Designing an antibody Fv against the ribosomal processing protease Prp

A tyrosine projects from a helix of Prp, the ribosomal processing cysteine protease of Eubacteriales, offering a binder a broad ring to lean on. The site continues past a lysine on the same helix to a strand bearing both hydrophobic and acidic side chains. All structures and binding outcomes here are computed, not measured.

Target sequence: MISVIFQRKEEKIVSFNISGHAESVDEGYDLVCCAVSAISITIANGITEILNIDAPTKVKDGFLSLCLEGISKAKVEECQVLLETMLLGLKNVEYSYGDYINIIVEEV

Starting Fv: VH: QVQLVQSGAEVKKPGASVKVSCKAFGYTSNLYRMHWVRQAPGQGLEWVGWILMLNGLTNYAQKFQGRVTMTRDTSISTAYMELSRLRSDDTAVYYCAREHLDYNGLDIWGQGTMVTVSS VL: DIQMTQSPSSVSASVGDRVTIACRASESIIRALNWYQQRPGKAPQLLIYAASNLVSGVPSRFSGSGSGTDFTLTINSLQPEDFATYYCQQFYGSPWTFGGGTKLEIK

Predicted structure:
Amino acid sequence: MISVIFQRKEEKIVSFNISGHAESVDEGYDLVCCAVSAISITIANGITEILNIDAPTKVKDGFLSLCLEGISKAKVEECQVLLETMLLGLKNVEYSYGDYINIIVEEV
Amino acid sequence: QVQLVQSGAEVKKPGASVKVSCKAFGYTSNLYRMHWVRQAPGQGLEWVGWILMLNGLTNYAQKFQGRVTMTRDTSISTAYMELSRLRSDDTAVYYCAREHLDYNGLDIWGQGTMVTVSS
Amino acid sequence: DIQMTQSPSSVSASVGDRVTIACRASESIIRALNWYQQRPGKAPQLLIYAASNLVSGVPSRFSGSGSGTDFTLTINSLQPEDFATYYCQQFYGSPWTFGGGTKLEIK
Repeated sequence: MISVIFQRKEEKIVSFNISGHAESVDEGYDLVCCAVSAISITIANGITEILNIDAPTKVKDGFLSLCLEGISKAKVEECQVLLETMLLGLKNVEYSYGDYINIIVEEV
Repeated sequence: QVQLVQSGAEVKKPGASVKVSCKAFGYTSNLYRMHWVRQAPGQGLEWVGWILMLNGLTNYAQKFQGRVTMTRDTSISTAYMELSRLRSDDTAVYYCAREHLDYNGLDIWGQGTMVTVSS
Repeated sequence: DIQMTQSPSSVSASVGDRVTIACRASESIIRALNWYQQRPGKAPQLLIYAASNLVSGVPSRFSGSGSGTDFTLTINSLQPEDFATYYCQQFYGSPWTFGGGTKLEIK
């Protein structure tokens, strides 16, 4: 099961955390893991490489996180289209593959 | 303001089918799941399944698989649930409810449709 | 299927009381739990999502807590409109499942 947690503050998405493995296949490339990685890495790179926002990120096997701690309110606002698009994209994966991914949105 | 309005009460005989409609007002996006939940008299809530309004993808509780069909007509913002081969223990109020994207919960409910199955 | 067990099945309380309702999942659901209120003759209404987050417009006397398998709904300083049936519901896995409900009655 892939676990995805988005955090909101004052209605803005301020972080995401992705952990676990889908286990939709026994060996080789897991299609659900590939879909989640493609969406999440693209959005993270959009924030860091296209918007040039230095958001703290962590990447390791079975884990990806991004946090907007210490980022100005104006820059947090610039990220919202990307972050809301990420939430929507991962929701669409969950609708099709709900046995392998769960998404929680919570407030901080 | 979003509102879900359901079709009126139905009385059916065992072996018949029923089709309940649920029309959405005040919301134009199709990017949500419409759920169906039933409640037998004096009993708790039982999940029947969902339909994704965008493309018609469905997921049914195993108990209803083979007897339930969920459809939608996006041109009139309406979802449908049809339950076939009715029996007396299908007597319940049937609710449609919209899933909220963030909450993963059913934030807008229809008024309910009473379906009575009696011989 | 993930089974949701609520306790108690009913509780009697007075206006102004504090009430706690428990919900247990048959396996860990992390925080994938919602709470609903159903007044007699009405459709359910979502109160709390993701174990502890209040839906917009829900009074602050409602609170939720827990993670994993054990969850609670707390109502501080009961009001007359709070006498209803309360359901927990998990969204961690398919099928979605509800607890059996807790009926809150006026003493």

Numbering is sequential along each chain and follows no antibody scheme. Binder residues are marked VH or VL, and unmarked residues belong to the target. Each trial modifies the current lead, initially the starting Fv.

Trial 1. With VH E99Y, the binder is predicted to hold the target far more loosely. The CDR-H3 glutamate only grazes K91, yet the tyrosine variant has no reliable pose. Losing a negative charge near the lysine, or adding a bulky ring, may be responsible.

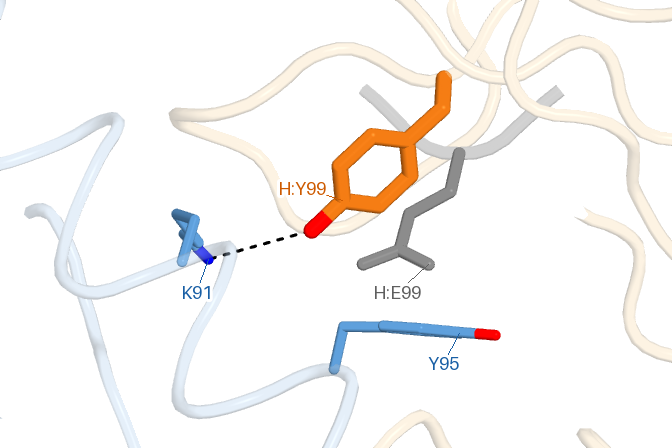
VH E99Y beside target K91 and Y95, with the old side chain gray, the new one orange and target residues blue. Throughout, dashed lines are the polar contacts of just the one model drawn; the text counts only contacts that most of the models share.

Trial 2. The VH D102N substitution sharply reduces predicted affinity. This CDR-H3 aspartate forms a salt bridge with R8 and rests against V105, whereas the variant cannot be placed with confidence. Asparagine has nearly the same shape, so the charge is probably what matters.

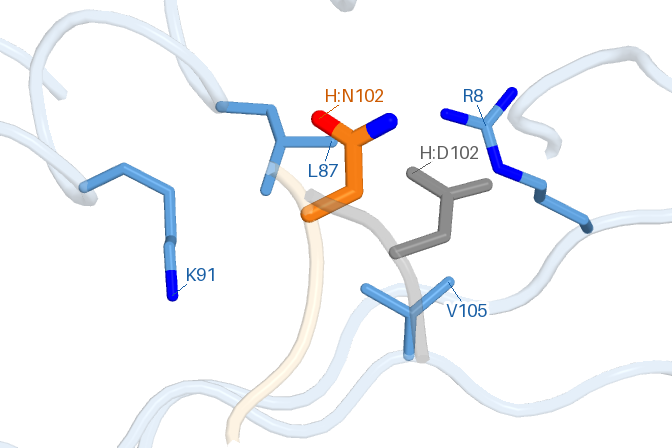
VH D102N with target R8, L87, K91 and V105.

Trial 3. Carrying VH N30R/L101F, the binder is predicted to bind better than the current lead, and both mutations are kept. In CDR-H3, phenylalanine preserves the leucine's packing and backbone hydrogen bond with K91 while also reaching L87 and L88. VH position 30 makes no lasting contact before or after. Fuller coverage of the hydrophobic helix surface is a plausible cause, although neither mutation is tested alone.

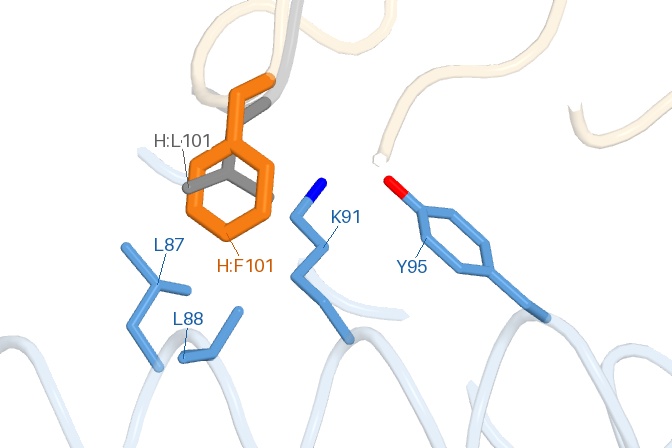
VH L101F with target L87, L88, K91 and Y95.

Trial 4. VL Y49H falls far short of the current lead in the prediction. The framework tyrosine merely brushes V105, E106 and E107, but histidine leaves the binding mode uncertain. Such light contacts do not explain so large a loss.

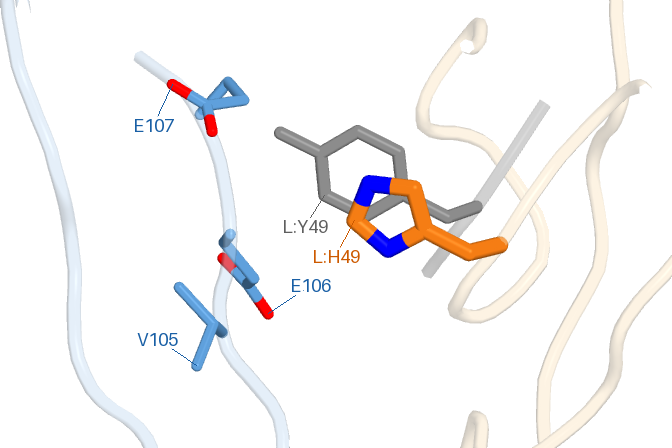
VL Y49H with target V105, E106 and E107.

Trial 5. According to the prediction, VL R31D makes the binder much worse at holding the target. The CDR-L1 arginine forms a salt bridge with E106, and no dependable complex emerges with aspartate. Reversing the charge presumably turns attraction into repulsion.

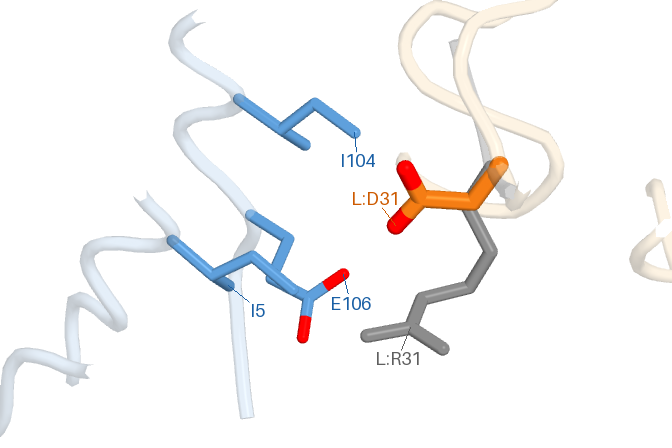
VL R31D, overlaid on the earlier pose, with target I5, I104 and E106.

Trial 6. VL A32G/F91L likely makes the Fv a far looser binder. Both original residues lie against I104, and the backbone of VL F91 hydrogen-bonds to N102. The variant lacks a convincing pose. Shrinking both side chains may uncover the isoleucine, but their effects cannot be separated.

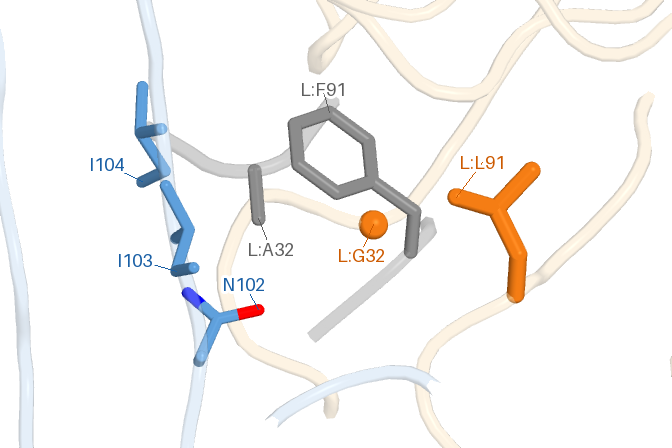
VL A32G/F91L with target N102, I103 and I104.

Trial 7. With VH L52M/L57F, modelled binding is much weaker. In CDR-H2, VH L52 sits against Y95, while VH L57 lightly touches Y95 and S96. The replacements remain hydrophobic but yield no trustworthy placement, suggesting that shape matters at one or both positions.

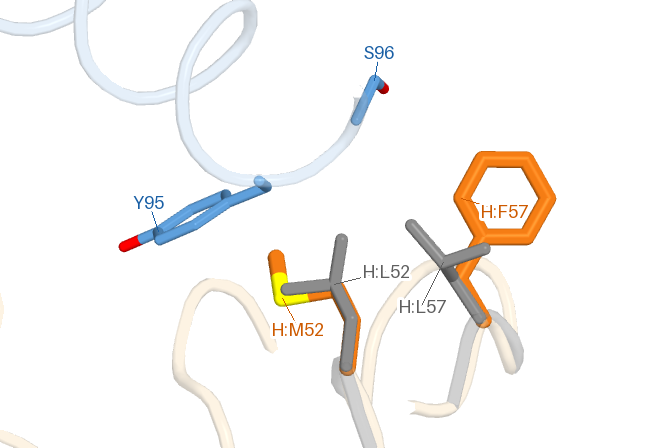
VH L52M/L57F, overlaid on the earlier pose, with target Y95 and S96.

Trial 8. The VL A50I substitution greatly lowers computed affinity. The CDR-L2 alanine skims I104, V105 and E106, and isoleucine packs against I104. That contact looks attractive in isolation, but a branched side chain may be too large to let the surrounding loops settle onto the strand.

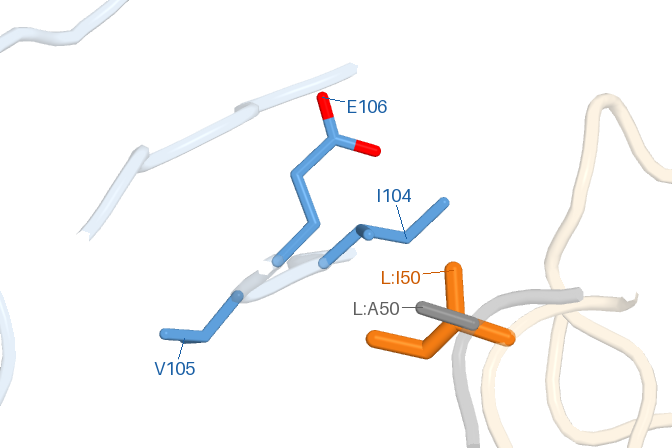
VL A50I with target I104, V105 and E106.

Trial 9. Carrying VL Y49K/A50Y, the binder is expected to bind far worse than the current lead. Glancing contacts along I104 to E107 give way to an uncertain pose, even though lysine might seem suited to the nearby glutamates. Either mutation could be responsible, since single replacements at both positions also fare badly.

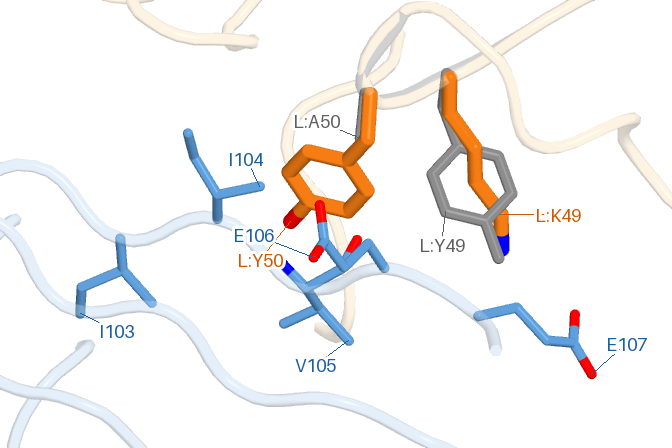
VL Y49K/A50Y, overlaid on the earlier pose, with target I103 through E107.

Trial 10. VH L52K underperforms the current lead by a wide predicted margin. Leucine contacts the ring of Y95, while the lysine variant cannot be positioned reliably. Burying a charge there is probably costly, and this result and trial 7 both fit a preference for leucine's compact, nonpolar shape.

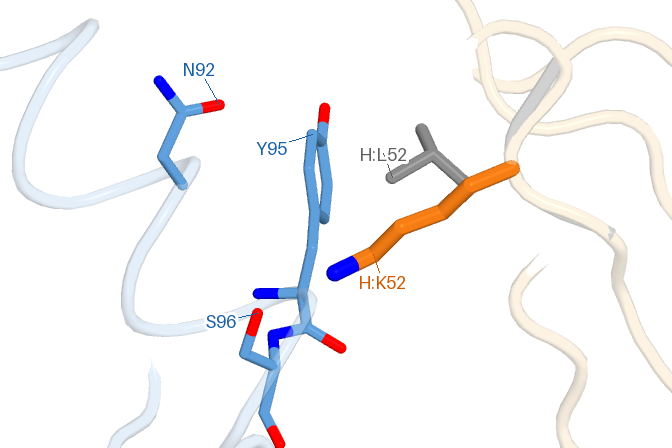
VH L52K, overlaid on the earlier pose, with target N92, Y95 and S96.

Trial 11. According to the prediction, VL F91Y greatly weakens the binder's hold. The CDR-L3 phenylalanine covers I104 and bonds through its backbone to N102, but tyrosine gives no well-defined complex. The only addition is a hydroxyl, which may find neither room nor a polar partner.

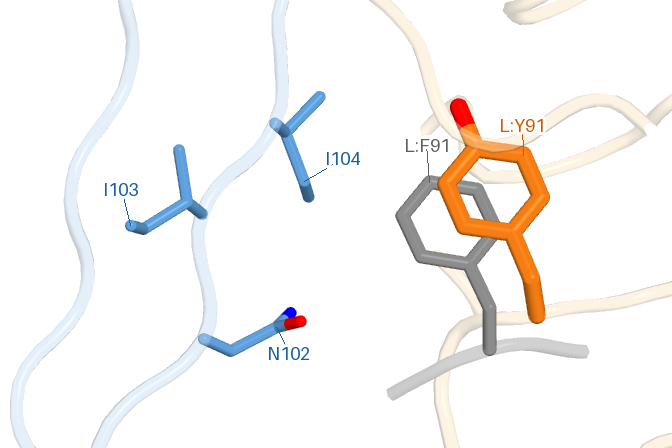
VL F91Y with target N102, I103 and I104.

Trial 12. VL N53S likely makes the Fv a tighter binder, and it is carried forward. The CDR-L2 asparagine lies against E106 and E107 and hydrogen-bonds to the backbone of E107. Serine retains only the hydrogen bond. It may form that bond with less crowding, though the contacts alone do not explain the gain.

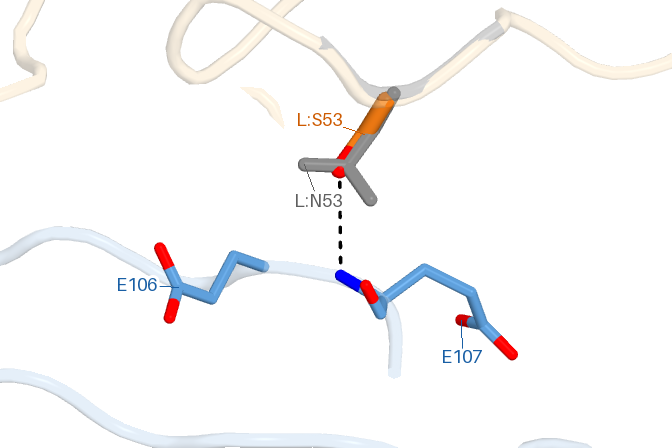
VL N53S with target E106 and E107.

Trial 13. With VH Y32N, the binder is predicted to bind more loosely. Neither residue at this CDR-H1 position steadily touches the target, and the loss comes despite new packing of VH W50 and VH L57 against Y95. The lost ring may help to support the binder's own loops.

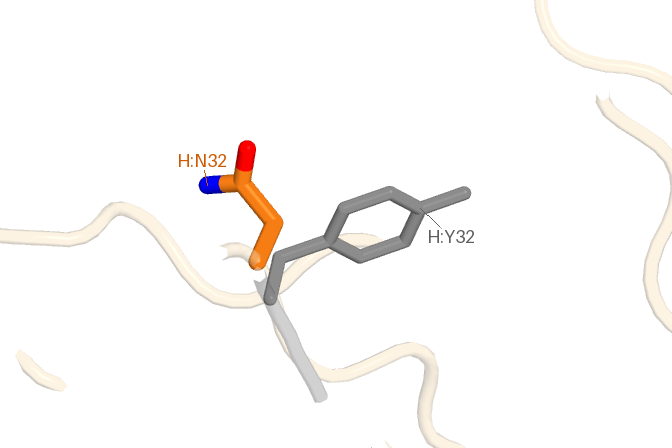
VH Y32N, with no target residue near enough to draw.

Trial 14. The VL S94R substitution enhances predicted affinity and joins the current lead. Where the CDR-L3 serine scarcely reaches D99, arginine forms a salt bridge with E94, hydrogen-bonds to the backbones of E94 and Y95, and rests on G98. Elsewhere, VH R33 gains a salt bridge with E94, and VH L57 settles against Y95. A long, positive side chain appears to suit the acid and the carbonyl groups at this end of the helix.

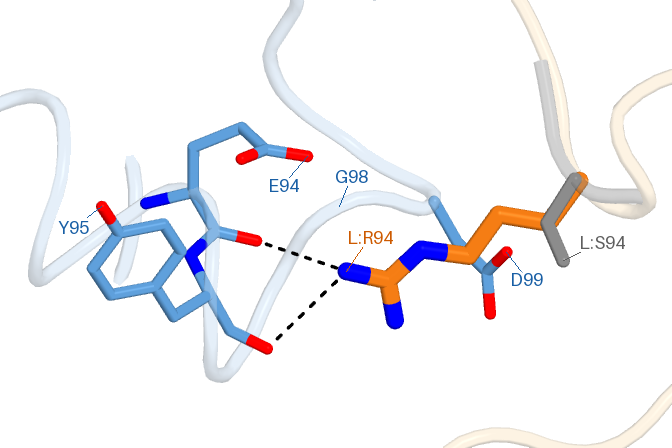
VL S94R with target E94, Y95, G98 and D99.

Trial 15. Carrying VL S52R, the binder is computed to bind better than the current lead, and the mutation is kept. Neither serine nor arginine makes a persistent target contact from this CDR-L2 position. Longer-range attraction to E106 and E107 is possible, but no direct contact accounts for the improvement.

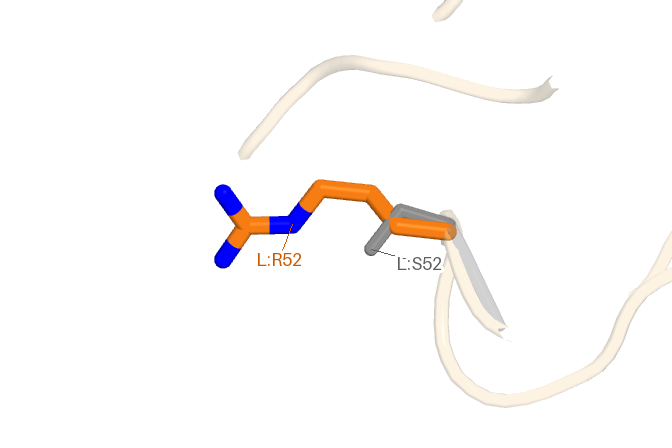
VL S52R, with no target residue near enough to draw.

The best design combines VH N30R/L101F with VL S52R/N53S/S94R. It is predicted to bind far better than the starting Fv, through a confidently modelled interface.

Final Fv: VH: QVQLVQSGAEVKKPGASVKVSCKAFGYTSRLYRMHWVRQAPGQGLEWVGWILMLNGLTNYAQKFQGRVTMTRDTSISTAYMELSRLRSDDTAVYYCAREHFDYNGLDIWGQGTMVTVSS VL: DIQMTQSPSSVSASVGDRVTIACRASESIIRALNWYQQRPGKAPQLLIYAARSLVSGVPSRFSGSGSGTDFTLTINSLQPEDFATYYCQQFYGRPWTFGGGTKLEIK

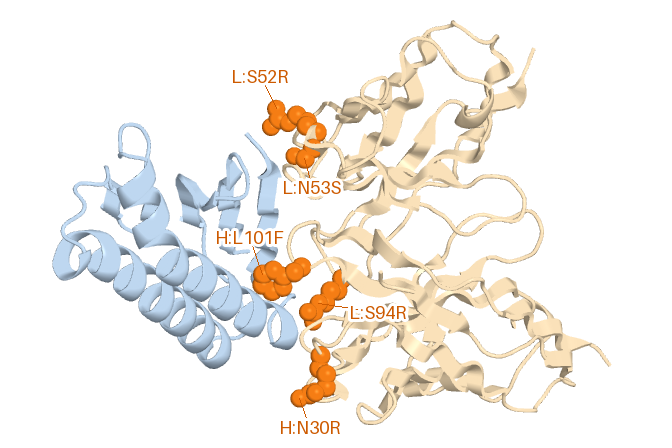
The final complex, with the target pale blue, the binder pale orange and side chains that differ from the start as orange spheres.

Along the target helix, the predictions favor hydrophobic cover bordered by positive charge. VH F101 and VH L31 cover the L87 and L88 patch, VH W50, VH L52 and VH L57 surround Y95, and VH R33 and VL R94 pair with E94. VH N104 links helix and strand through hydrogen bonds to K91 and the I103 backbone.

Along the strands, they favor matched charges and a close fit: an acid at VH 102 for R8, a base at VL 31 for E106, and nonpolar VL I30, VL A32 and VL F91 around I104. Small side chains suit VL 50 and VL 53, with arginine preferred nearby at VL 52. The predictions argue against neutralizing or reversing the salt bridges, adding polarity at VH 52 or VL 91, and enlarging VL 50. They also favor keeping VH Y32, VH E99 and VL Y49, however little these residues touch the target.